The target is an SRPBCC domain-containing protein from Actinomycetes.

Target sequence: MTIVHDDHPTPDGPTPASTRHVTRVAAPTERVFWAFVNLDLVKPKDHNLLEVPIEETVVEPRPGGAILDRGTDGSTCHWGTVETFEPPHRFAFRWHIGPDWQVSADPGRSSLVDVRFEPEGDGTLVTLTHLELDRHGEDWEDLRRSVDTDNGWPLYLARLEAAATADGDA

Starting binder sequence: SYLEGLSKSELEAAVYEVMNEMYRIIEEEGKEFTEEERETMREFAKALIEAGMPSLAAMLLDIMER

Structure prediction before any mutation:
């Protein structure tokens, strides 16, 4: 029996414009949802487009809300925009960082990160799908590849698990 | 206050539960927060700032302003 992996490119087929990561977190769904939304803890500080260290990452928790890094000198990088905010099950946001690792001024050159949180026993199944990557234009495949590395979405999900299960999972 | 006795992790967990309930009130019931609820949120925000979590405090206060 052949198992077809989601988002796996074939030798002769087009590269999918999406990638998908699934993990289970041993914590209640409400806790896992808000821990992910608290990107100040989940996003690594060295993932940084500012010229100074990141002091905080801010999420405005509503449709149209900003997702930004604020630097130690007060500078900001608006790298995301909330599209869907439906606690405790769904958080989706536009990703504005292109394959050149700069924020695009063109709002059409953005992709969608869609994160879903479903109860599974006494834990939570987290499905992160990064869609519409081809909207970034030239070299979008490089962005897709980068977010799939151990330093990309897998790192975010590992940090989520650590944040959601530390000391507070009782 | 009771909040001052919580570890950083315990405070985070309590705040997540509070934010989830706040959003449920707004989205599912279409209600505004009472002044008592707003005072509770301000106490949480103060505790978060004192615990070194100003981003989470800002998020809580943003929800309150709805």
């Amino acid at each position: 029996m052949t198992i077809v992996h989601d988002d796996h490119p074939t030798p002769d087929g087009p590269t999918p414009a999406s990638t998908r990561h699934v993990t289970r977190v041993a914590a209640p769904t409400e806790r896992v949802f808000w821990a992910f939304v608290n990107l100040d803890l989940v996003k690594p500080k060295d993932h940084n487009l500012l010229e100074v260290p990141i002091e905080e990452t801010v999420v405005e928790p509503r449709p149209g809300g900003a997702i930004l890094d604020r630097g130690t000198d007060g500078s900001t990088c608006h790298w995301g925009t909330v599209e869907t905010f439906e606690p405790p099950h769904r958080f989706a946001f536009r990703w504005h960082i292109g394959p050149d690792w700069q924020v695009s001024a063109d709002p059409g050159r953005s992709s969608l990160v869609d994160v879903r949180f479903e109860p599974e026993g006494d834990g939570t199944l987290v499905t992160l799908t990064h869609l519409e990557l081809d909207r970034h234009g030239e070299d979008w495949e490089d962005l897709r590849r980068s977010v799939d590395t151990d330093n990309g979405w897998p790192l975010y999900l590992a940090r989520l698990e650590a944040a959601a299960t530390a000391d507070g999972d009782a | 206050s009771y909040l001052e006795g919580l570890s950083k992790s315990e405070l985070e967990a309590a705040v997540y539960e509070v934010m989830n309930e706040m959003y449920r009130i707004i989205e599912e019931e279409g209600k505004e927060f009472t002044e008592e609820e707003r005072e509770t949120m301000r106490e949480f925000a103060k505790a978060l700032i004192e615990a070194g979590m100003p981003s989470l405090a800002a998020m809580l206060l943003d929800i309150m302003e709805r």

All the structures and binding effects described here are computed predictions, and none has been measured.

Trial 1 makes the edit M59I in the starting design, which is the first parent. The binder's M59, on helix 3, lies against the target's W34, V37 and P61. Relative to the parent, M59I is predicted to strongly disfavor complex formation. The variant has no reliable placement on the target, so its contacts can't be read. Isoleucine is as greasy as methionine but shorter and branched near the backbone, and this particular parent may depend on methionine's reach.

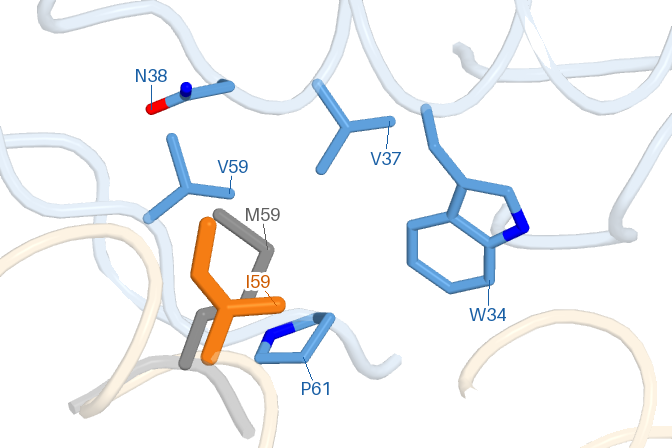
M59I beside the target's W34, V37 and P61, with the old side chain in gray, the new one in orange and target residues in blue. Dashes in these pictures mark polar contacts in a single prediction; only those that persist from model to model count as bonds in the text.

Trial 2 combines M19L and Y23F on the binder's helix 1. M19 rests on the target's W34, while Y23 touches the target's W34, F85 and P87 and hydrogen-bonds to the backbone of its P61. With both edits, predicted binding deteriorates sharply, and no trustworthy complex emerges. Phenylalanine lacks the hydroxyl for that hydrogen bond, and leucine may fit the tryptophan less well than a flexible methionine. Either could be responsible.

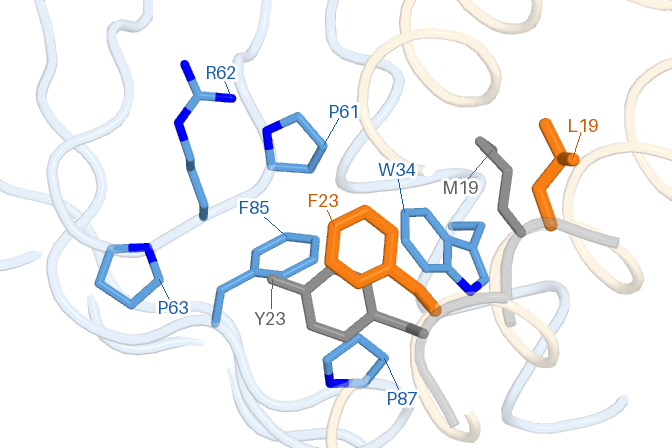
Y23F and M19L overlaid on the parent's pose, near the target's W34, P61, F85 and P87.

Trial 3 pairs M19L with Y16L. The binder's Y16, also on helix 1, covers the target's W34, A35 and N38 and hydrogen-bonds to N38. The pair leaves a much weaker binder in the prediction, without a dependable pose. Leucine at 16 offers neither a broad ring nor a polar tip, though its effect can't be separated from that of M19L.

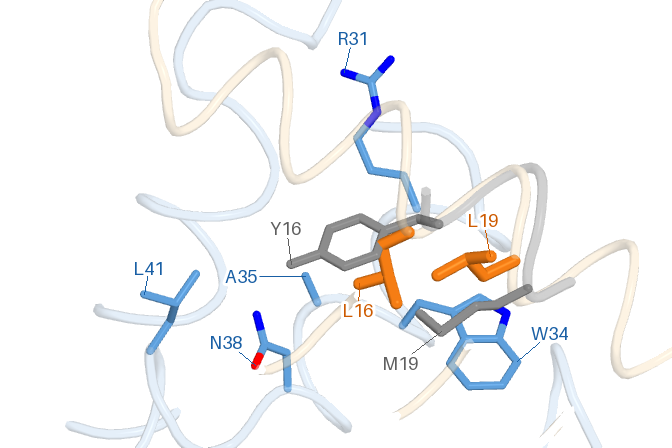
Y16L and M19L overlaid on the parent's pose, near the target's W34, A35 and N38.

Trial 4 tries Y16A alone, reducing the tyrosine that meets the target's W34, A35 and N38 to a methyl group. Modelled complex formation is heavily disfavored relative to the parent, and the binder's position becomes uncertain. Here the loss belongs to position 16. Alanine suits a helix well, so the likely cause is the missing ring and hydrogen bond.

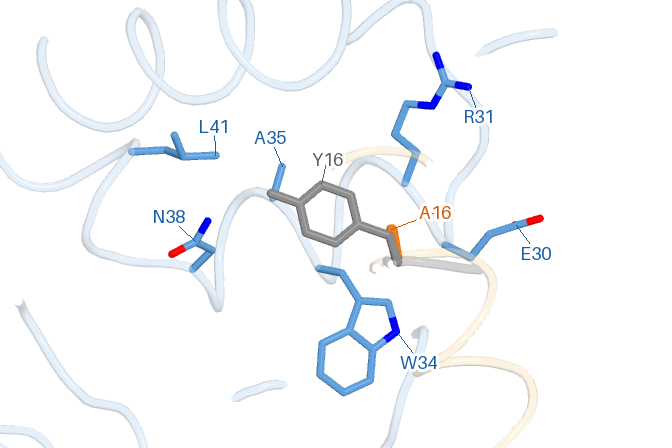
Y16A with the target's W34, A35 and N38.

Trial 5 makes Y23N, replacing the binder tyrosine that spans the target's W34, F85 and P87 and reaches the backbone of P61. Predicted binding falls below the parent's, again with no convincing pose. Asparagine can form hydrogen bonds, but it is probably too short to reach the same partner and too polar for this aromatic and proline surface.

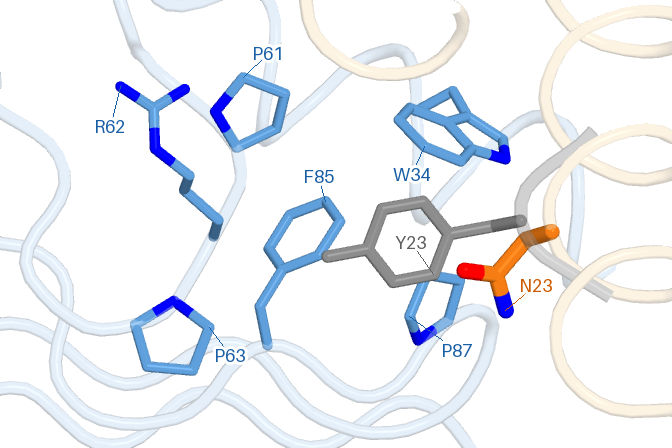
Y23N among the target's W34, P61, F85 and P87.

Trial 6 combines S9D and M19Q on helix 1. The binder's S9 touches the target's D167, and M19 leans on the target's W34. Together the edits are expected to leave a far weaker binder, whose placement is unresolved. Chemistry offers a possible reason for each: aspartate brings negative charge toward another aspartate, and glutamine puts a polar amide where a nonpolar side chain met the tryptophan.

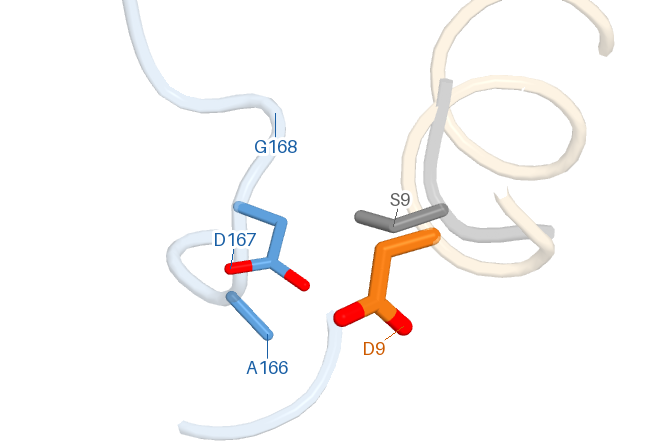
S9D overlaid on the parent's pose, near the target's A166, D167 and G168.

Trial 7 makes N20S and S55A. On the binder's helix 1, N20 contacts the target's E30 and W34 and hydrogen-bonds to W34. On helix 3, S55 sits against the target's D40 and hydrogen-bonds to its E56. Relative to the parent, the pair is predicted to favor complex formation, and this variant becomes the new parent.

S20 keeps the hydrogen bond to W34 with a smaller side chain. A55 nestles against D40 and E56 and bonds to E56 through its backbone. Both hydrogen-bond partners are thus retained, perhaps with less crowding at 20 and a steadier helix at 55, but the credit can't be divided.

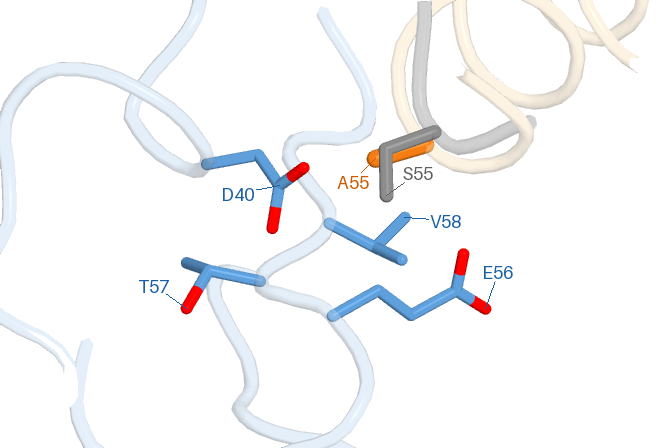
S55A beside the target's D40 and E56.

Trial 8 combines A45I and D62E. The binder's A45, on helix 2, has no lasting contact with the target. Its D62, on helix 3, touches the target's P61 and forms a salt bridge with R62, close to the like-charged E60. Computed binding deteriorates, so the parent stays.

I45 remains out of contact, while E62 keeps the salt bridge and now presses against E60. Elsewhere the binder's Y23 loses its bond to the P61 backbone, and its R66 leaves the target's R62. Those losses may explain the drop, although which edit causes them is unclear.

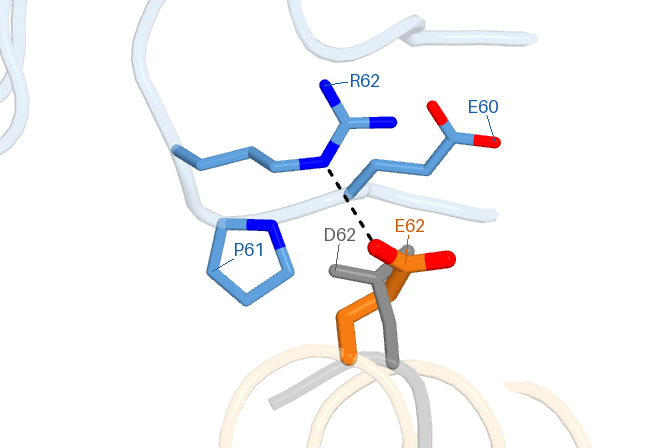
D62E with the target's E60, P61 and R62.

Trial 9 makes P54R and R66Q. The binder's P54, on helix 3, only grazes the target's E56, and the terminal R66 lies against the target's R62. The edits yield a stronger predicted binder, and both are carried forward.

R54 also just grazes E56 in this model, and Q66 brushes the target's P61 and R62, so direct contacts explain little. Charge may be the reason, since the pair adds an arginine near an acidic patch and removes one from beside a target arginine. Neither edit is tested alone.

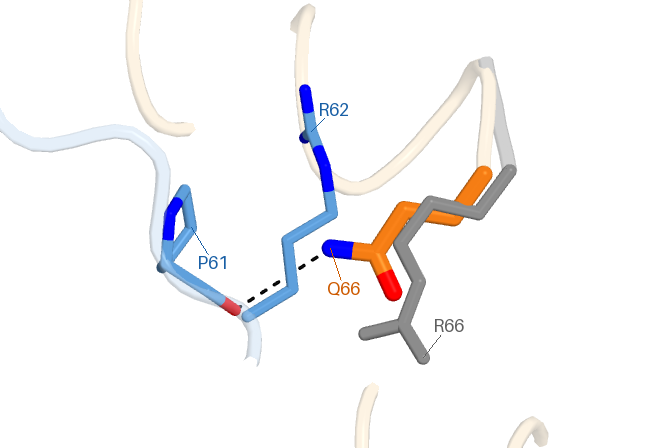
R66Q near the target's P61 and R62.

Trial 10 tries A13F on helix 1, where the binder's alanine makes only glancing contact with the target's R31. Relative to the parent, A13F is predicted to favor complex formation, and it joins the parent. The new ring lies against the target's R31 and A164. It probably fills space that alanine left empty, using the long nonpolar stem of the arginine and the alanine's methyl group as a resting surface.

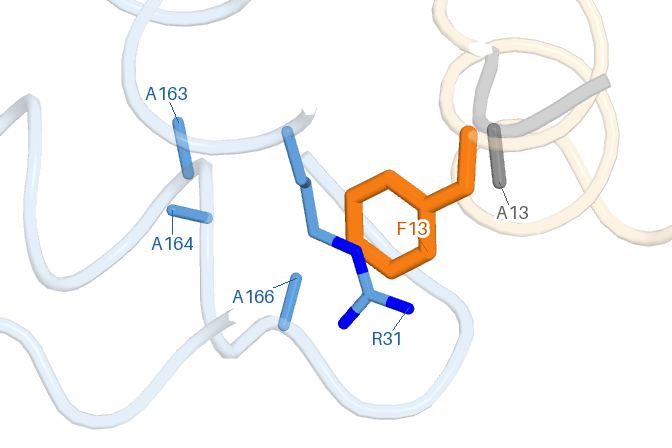
A13F beside the target's R31 and A164.

Trial 11 combines E50K with M59I. The binder's E50, on helix 2, makes no consistent target contact, and M59 still meets the target's W34, V37 and P61. Predicted binding holds steady, and the parent is kept.

K50 stays away from the target. I59 touches V37 and P61 but misses W34, while the binder's L56 gains contact with the target's N38. The contrast with trial 1 is striking. The improved parent may have enough support elsewhere to absorb the edit, though E50K could also contribute.

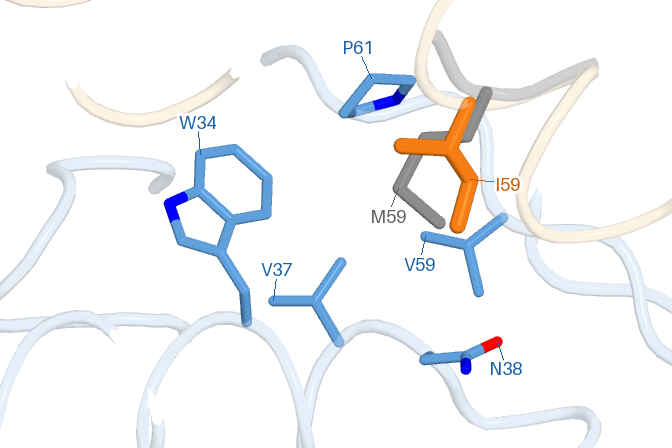
M59I with the target's W34, V37, N38 and P61.

Trial 12 makes M53Q, in the loop before the binder's helix 3, and A58R, within that helix. Neither old residue engages the target steadily. The result is an about equally good binder by prediction, and it is not adopted. Q53 stays out of contact. R58 forms a salt bridge with the target's E56 and touches V58, but it also approaches the target's R70, so repulsion may cancel the attraction.

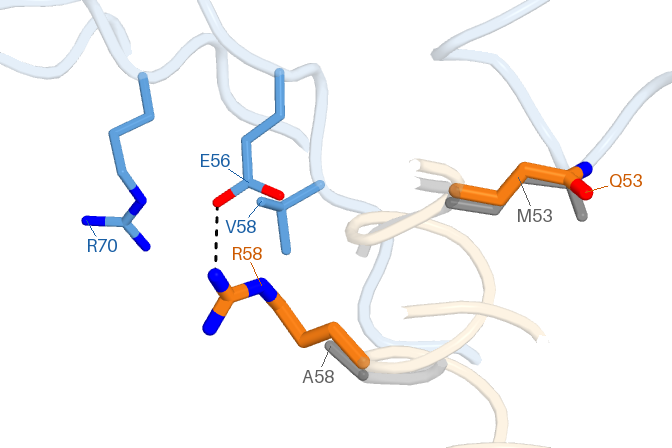
A58R and M53Q, with the target's E56, V58 and R70.

Trial 13 pairs S7T with M59I. The binder's S7, in the loop before helix 1, touches the target's G168, and M59 sits on the target's W34, V37 and P61. Modelled complex formation is essentially unaffected, leaving the parent in place.

T7 has no stable contact. I59 again misses W34, this time meeting the target's V37, V59 and P61, and the binder's L56 again reaches N38. Since isoleucine is tolerated without E50K, the earlier improvements are the likelier reason it now passes.

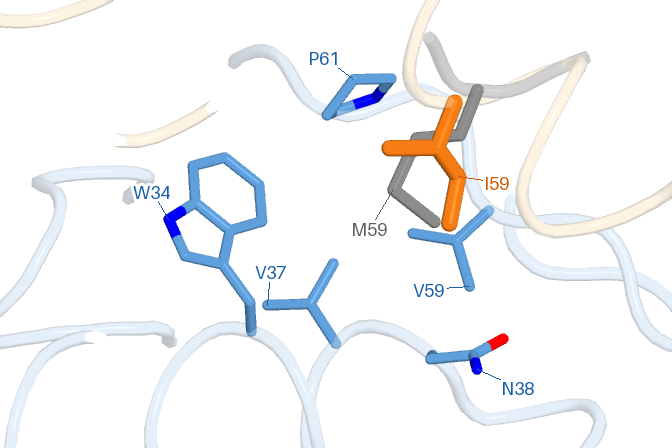
M59I with the target's W34, V37, V59 and P61.

Trial 14 tests D62E alone. The binder's D62 contacts the target's P61 and pairs with its R62. Computed binding stays about level, and the edit is not kept. Glutamate preserves both interactions but extends to the target's acidic E60, so the extra length seems to buy nothing. This casts some suspicion on A45I in trial 8, although the parent has changed since then.

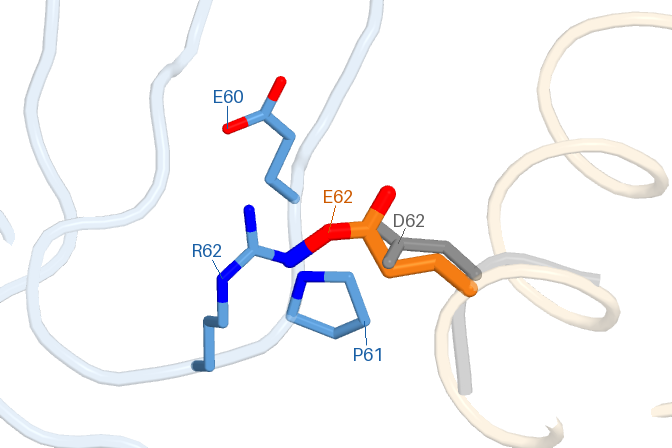
D62E next to the target's E60, P61 and R62.

Trial 15 combines Y23M and I26R on helix 1. The binder's Y23 lies across the target's W34, F85 and P87 and bonds to the P61 backbone, whereas I26 has no regular target contact. The pair leaves a much weaker predicted binder.

The pose shifts, putting M23 against the target's E60, P61 and R62, with R26 still out of contact. The binder's F13 loses A164, and its Y16 loses R31 and A35. Its E12 gains a hydrogen bond to the target's N38 but comes near the like-charged D40. The tyrosine plausibly holds helix 1 in register, though I26R may share the blame.

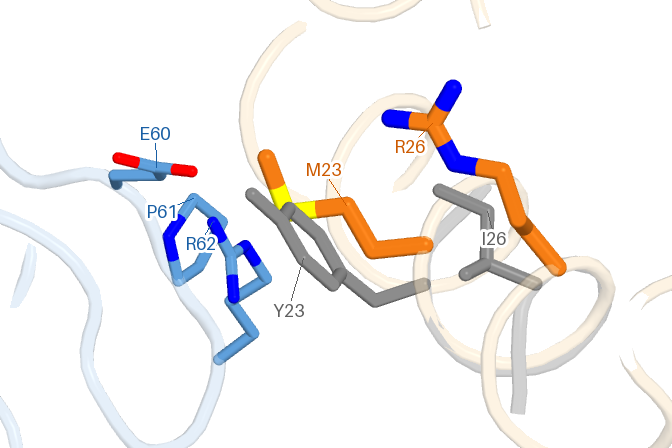
Y23M and I26R near the target's E60, P61 and R62, with the parent overlaid on the new pose.

Trial 16 makes S7L and Y16D. The binder's S7 touches the target's G168, and Y16 now covers the target's R31 as well as W34, A35 and N38, still hydrogen-bonding to N38. The pair is predicted to strongly disfavor complex formation, and no credible pose is found. Given the result for Y16A, a short, charged aspartate in place of the ring is the main suspect, but S7L is untested alone.

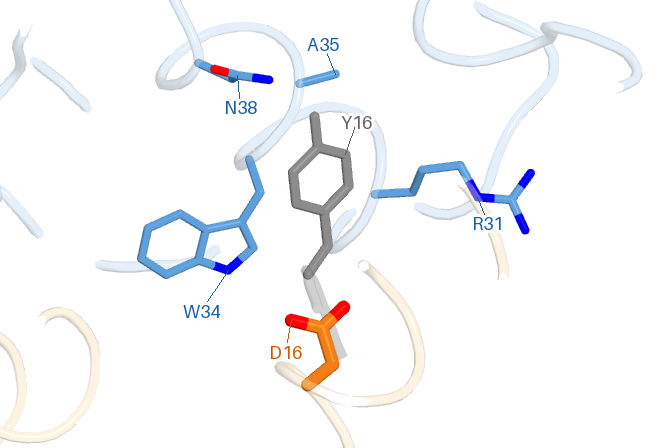
Y16D overlaid on the parent's pose, with the target's R31, W34, A35 and N38.

Trial 17 tries S7T by itself, at the binder serine that meets the target's G168. Predicted binding holds steady, and the parent is unchanged. T7 only skims the target's D169, while the binder's S9 gains a hydrogen bond to D169 and its F13 reaches the target's A166. These small rearrangements at the rim appear to matter little.

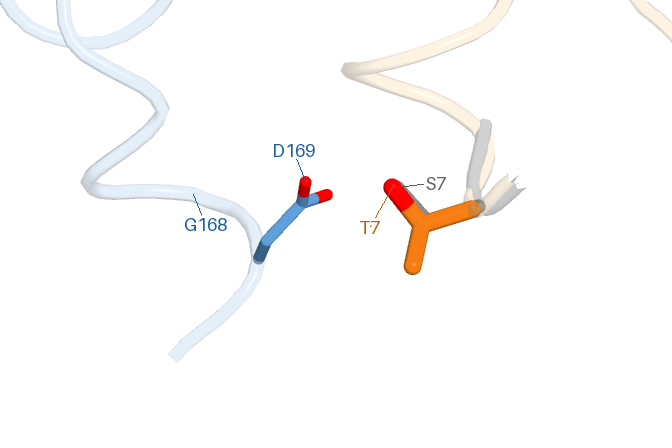
S7T near the target's G168 and D169.

Trial 18 combines L56S and D62W on helix 3. The binder's L56 lightly contacts the target's N38, and D62 touches the target's P61 and forms the salt bridge with R62. The edits leave a far weaker binder in the model and are dropped.

S56 still brushes N38. W62 spreads over the target's V58, V59, E60 and P61, but the salt bridge is gone. The binder's Y23 leaves W34 and trades its bond to the P61 backbone for one to F85, and its R24 loses a salt bridge with the target's E30. New contacts from the binder's S9 to D169 and M59 to N38 evidently don't compensate. The bulky ring may displace the central contacts, or losing leucine may loosen the binder's own packing.

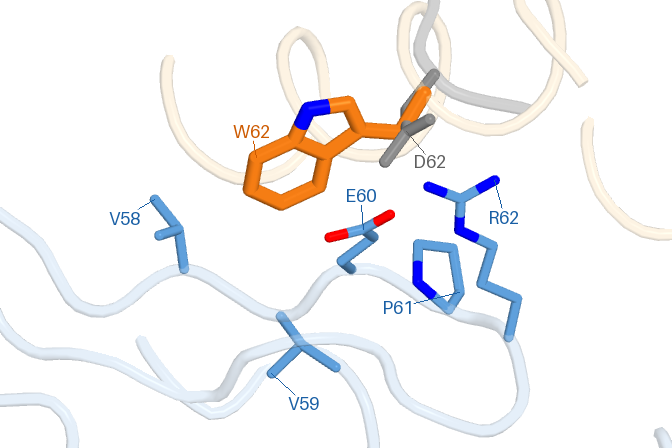
D62W along the target's V58, V59, E60, P61 and R62.

The best design overall is the one from trial 10, carrying A13F, N20S, P54R, S55A and R66Q. It is predicted to bind far better than the start, with a confidently modelled interface. In the final model, the binder's R54 forms salt bridges with the target's E55 and E56, which supports the idea that charge helped in trial 9.

Final binder sequence: SYLEGLSKSELEFAVYEVMSEMYRIIEEEGKEFTEEERETMREFAKALIEAGMRALAAMLLDIMEQ

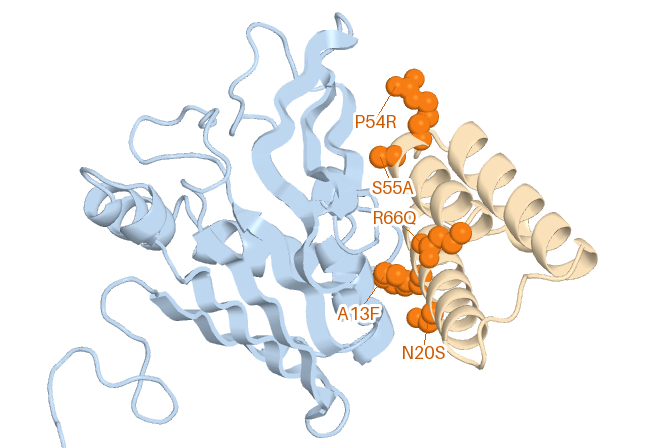
The final complex, with the target in pale blue, the binder in pale orange and side chains that differ from the start as orange spheres.

The predictions favor a binder built around the target's W34, with nonpolar contact from binder positions 19, 59 and 63 and a hydrogen bond from a small serine at 20. Tyrosines at 16 and 23 seem central, each supplying a broad ring and a hydrogen bond, to the target's N38 and P61 backbone respectively. Phenylalanine at 13 extends the interface to the target's R31 and A164. Methionine is the safer choice at 59, since isoleucine passes only in the improved design, and at 19, although that position is never changed alone.

Around this core, the models favor complementary charge: an acid at binder position 62 for the target's R62, and arginines at 24 and 54 for its E30 and its E55 and E56. Alanine at 55 and a neutral residue at 66 also belong to improved pairs of edits. The predictions argue against replacing either tyrosine, against bulk at the expense of the salt bridge at 62, and against counting on a new charged contact that also lands beside a like charge.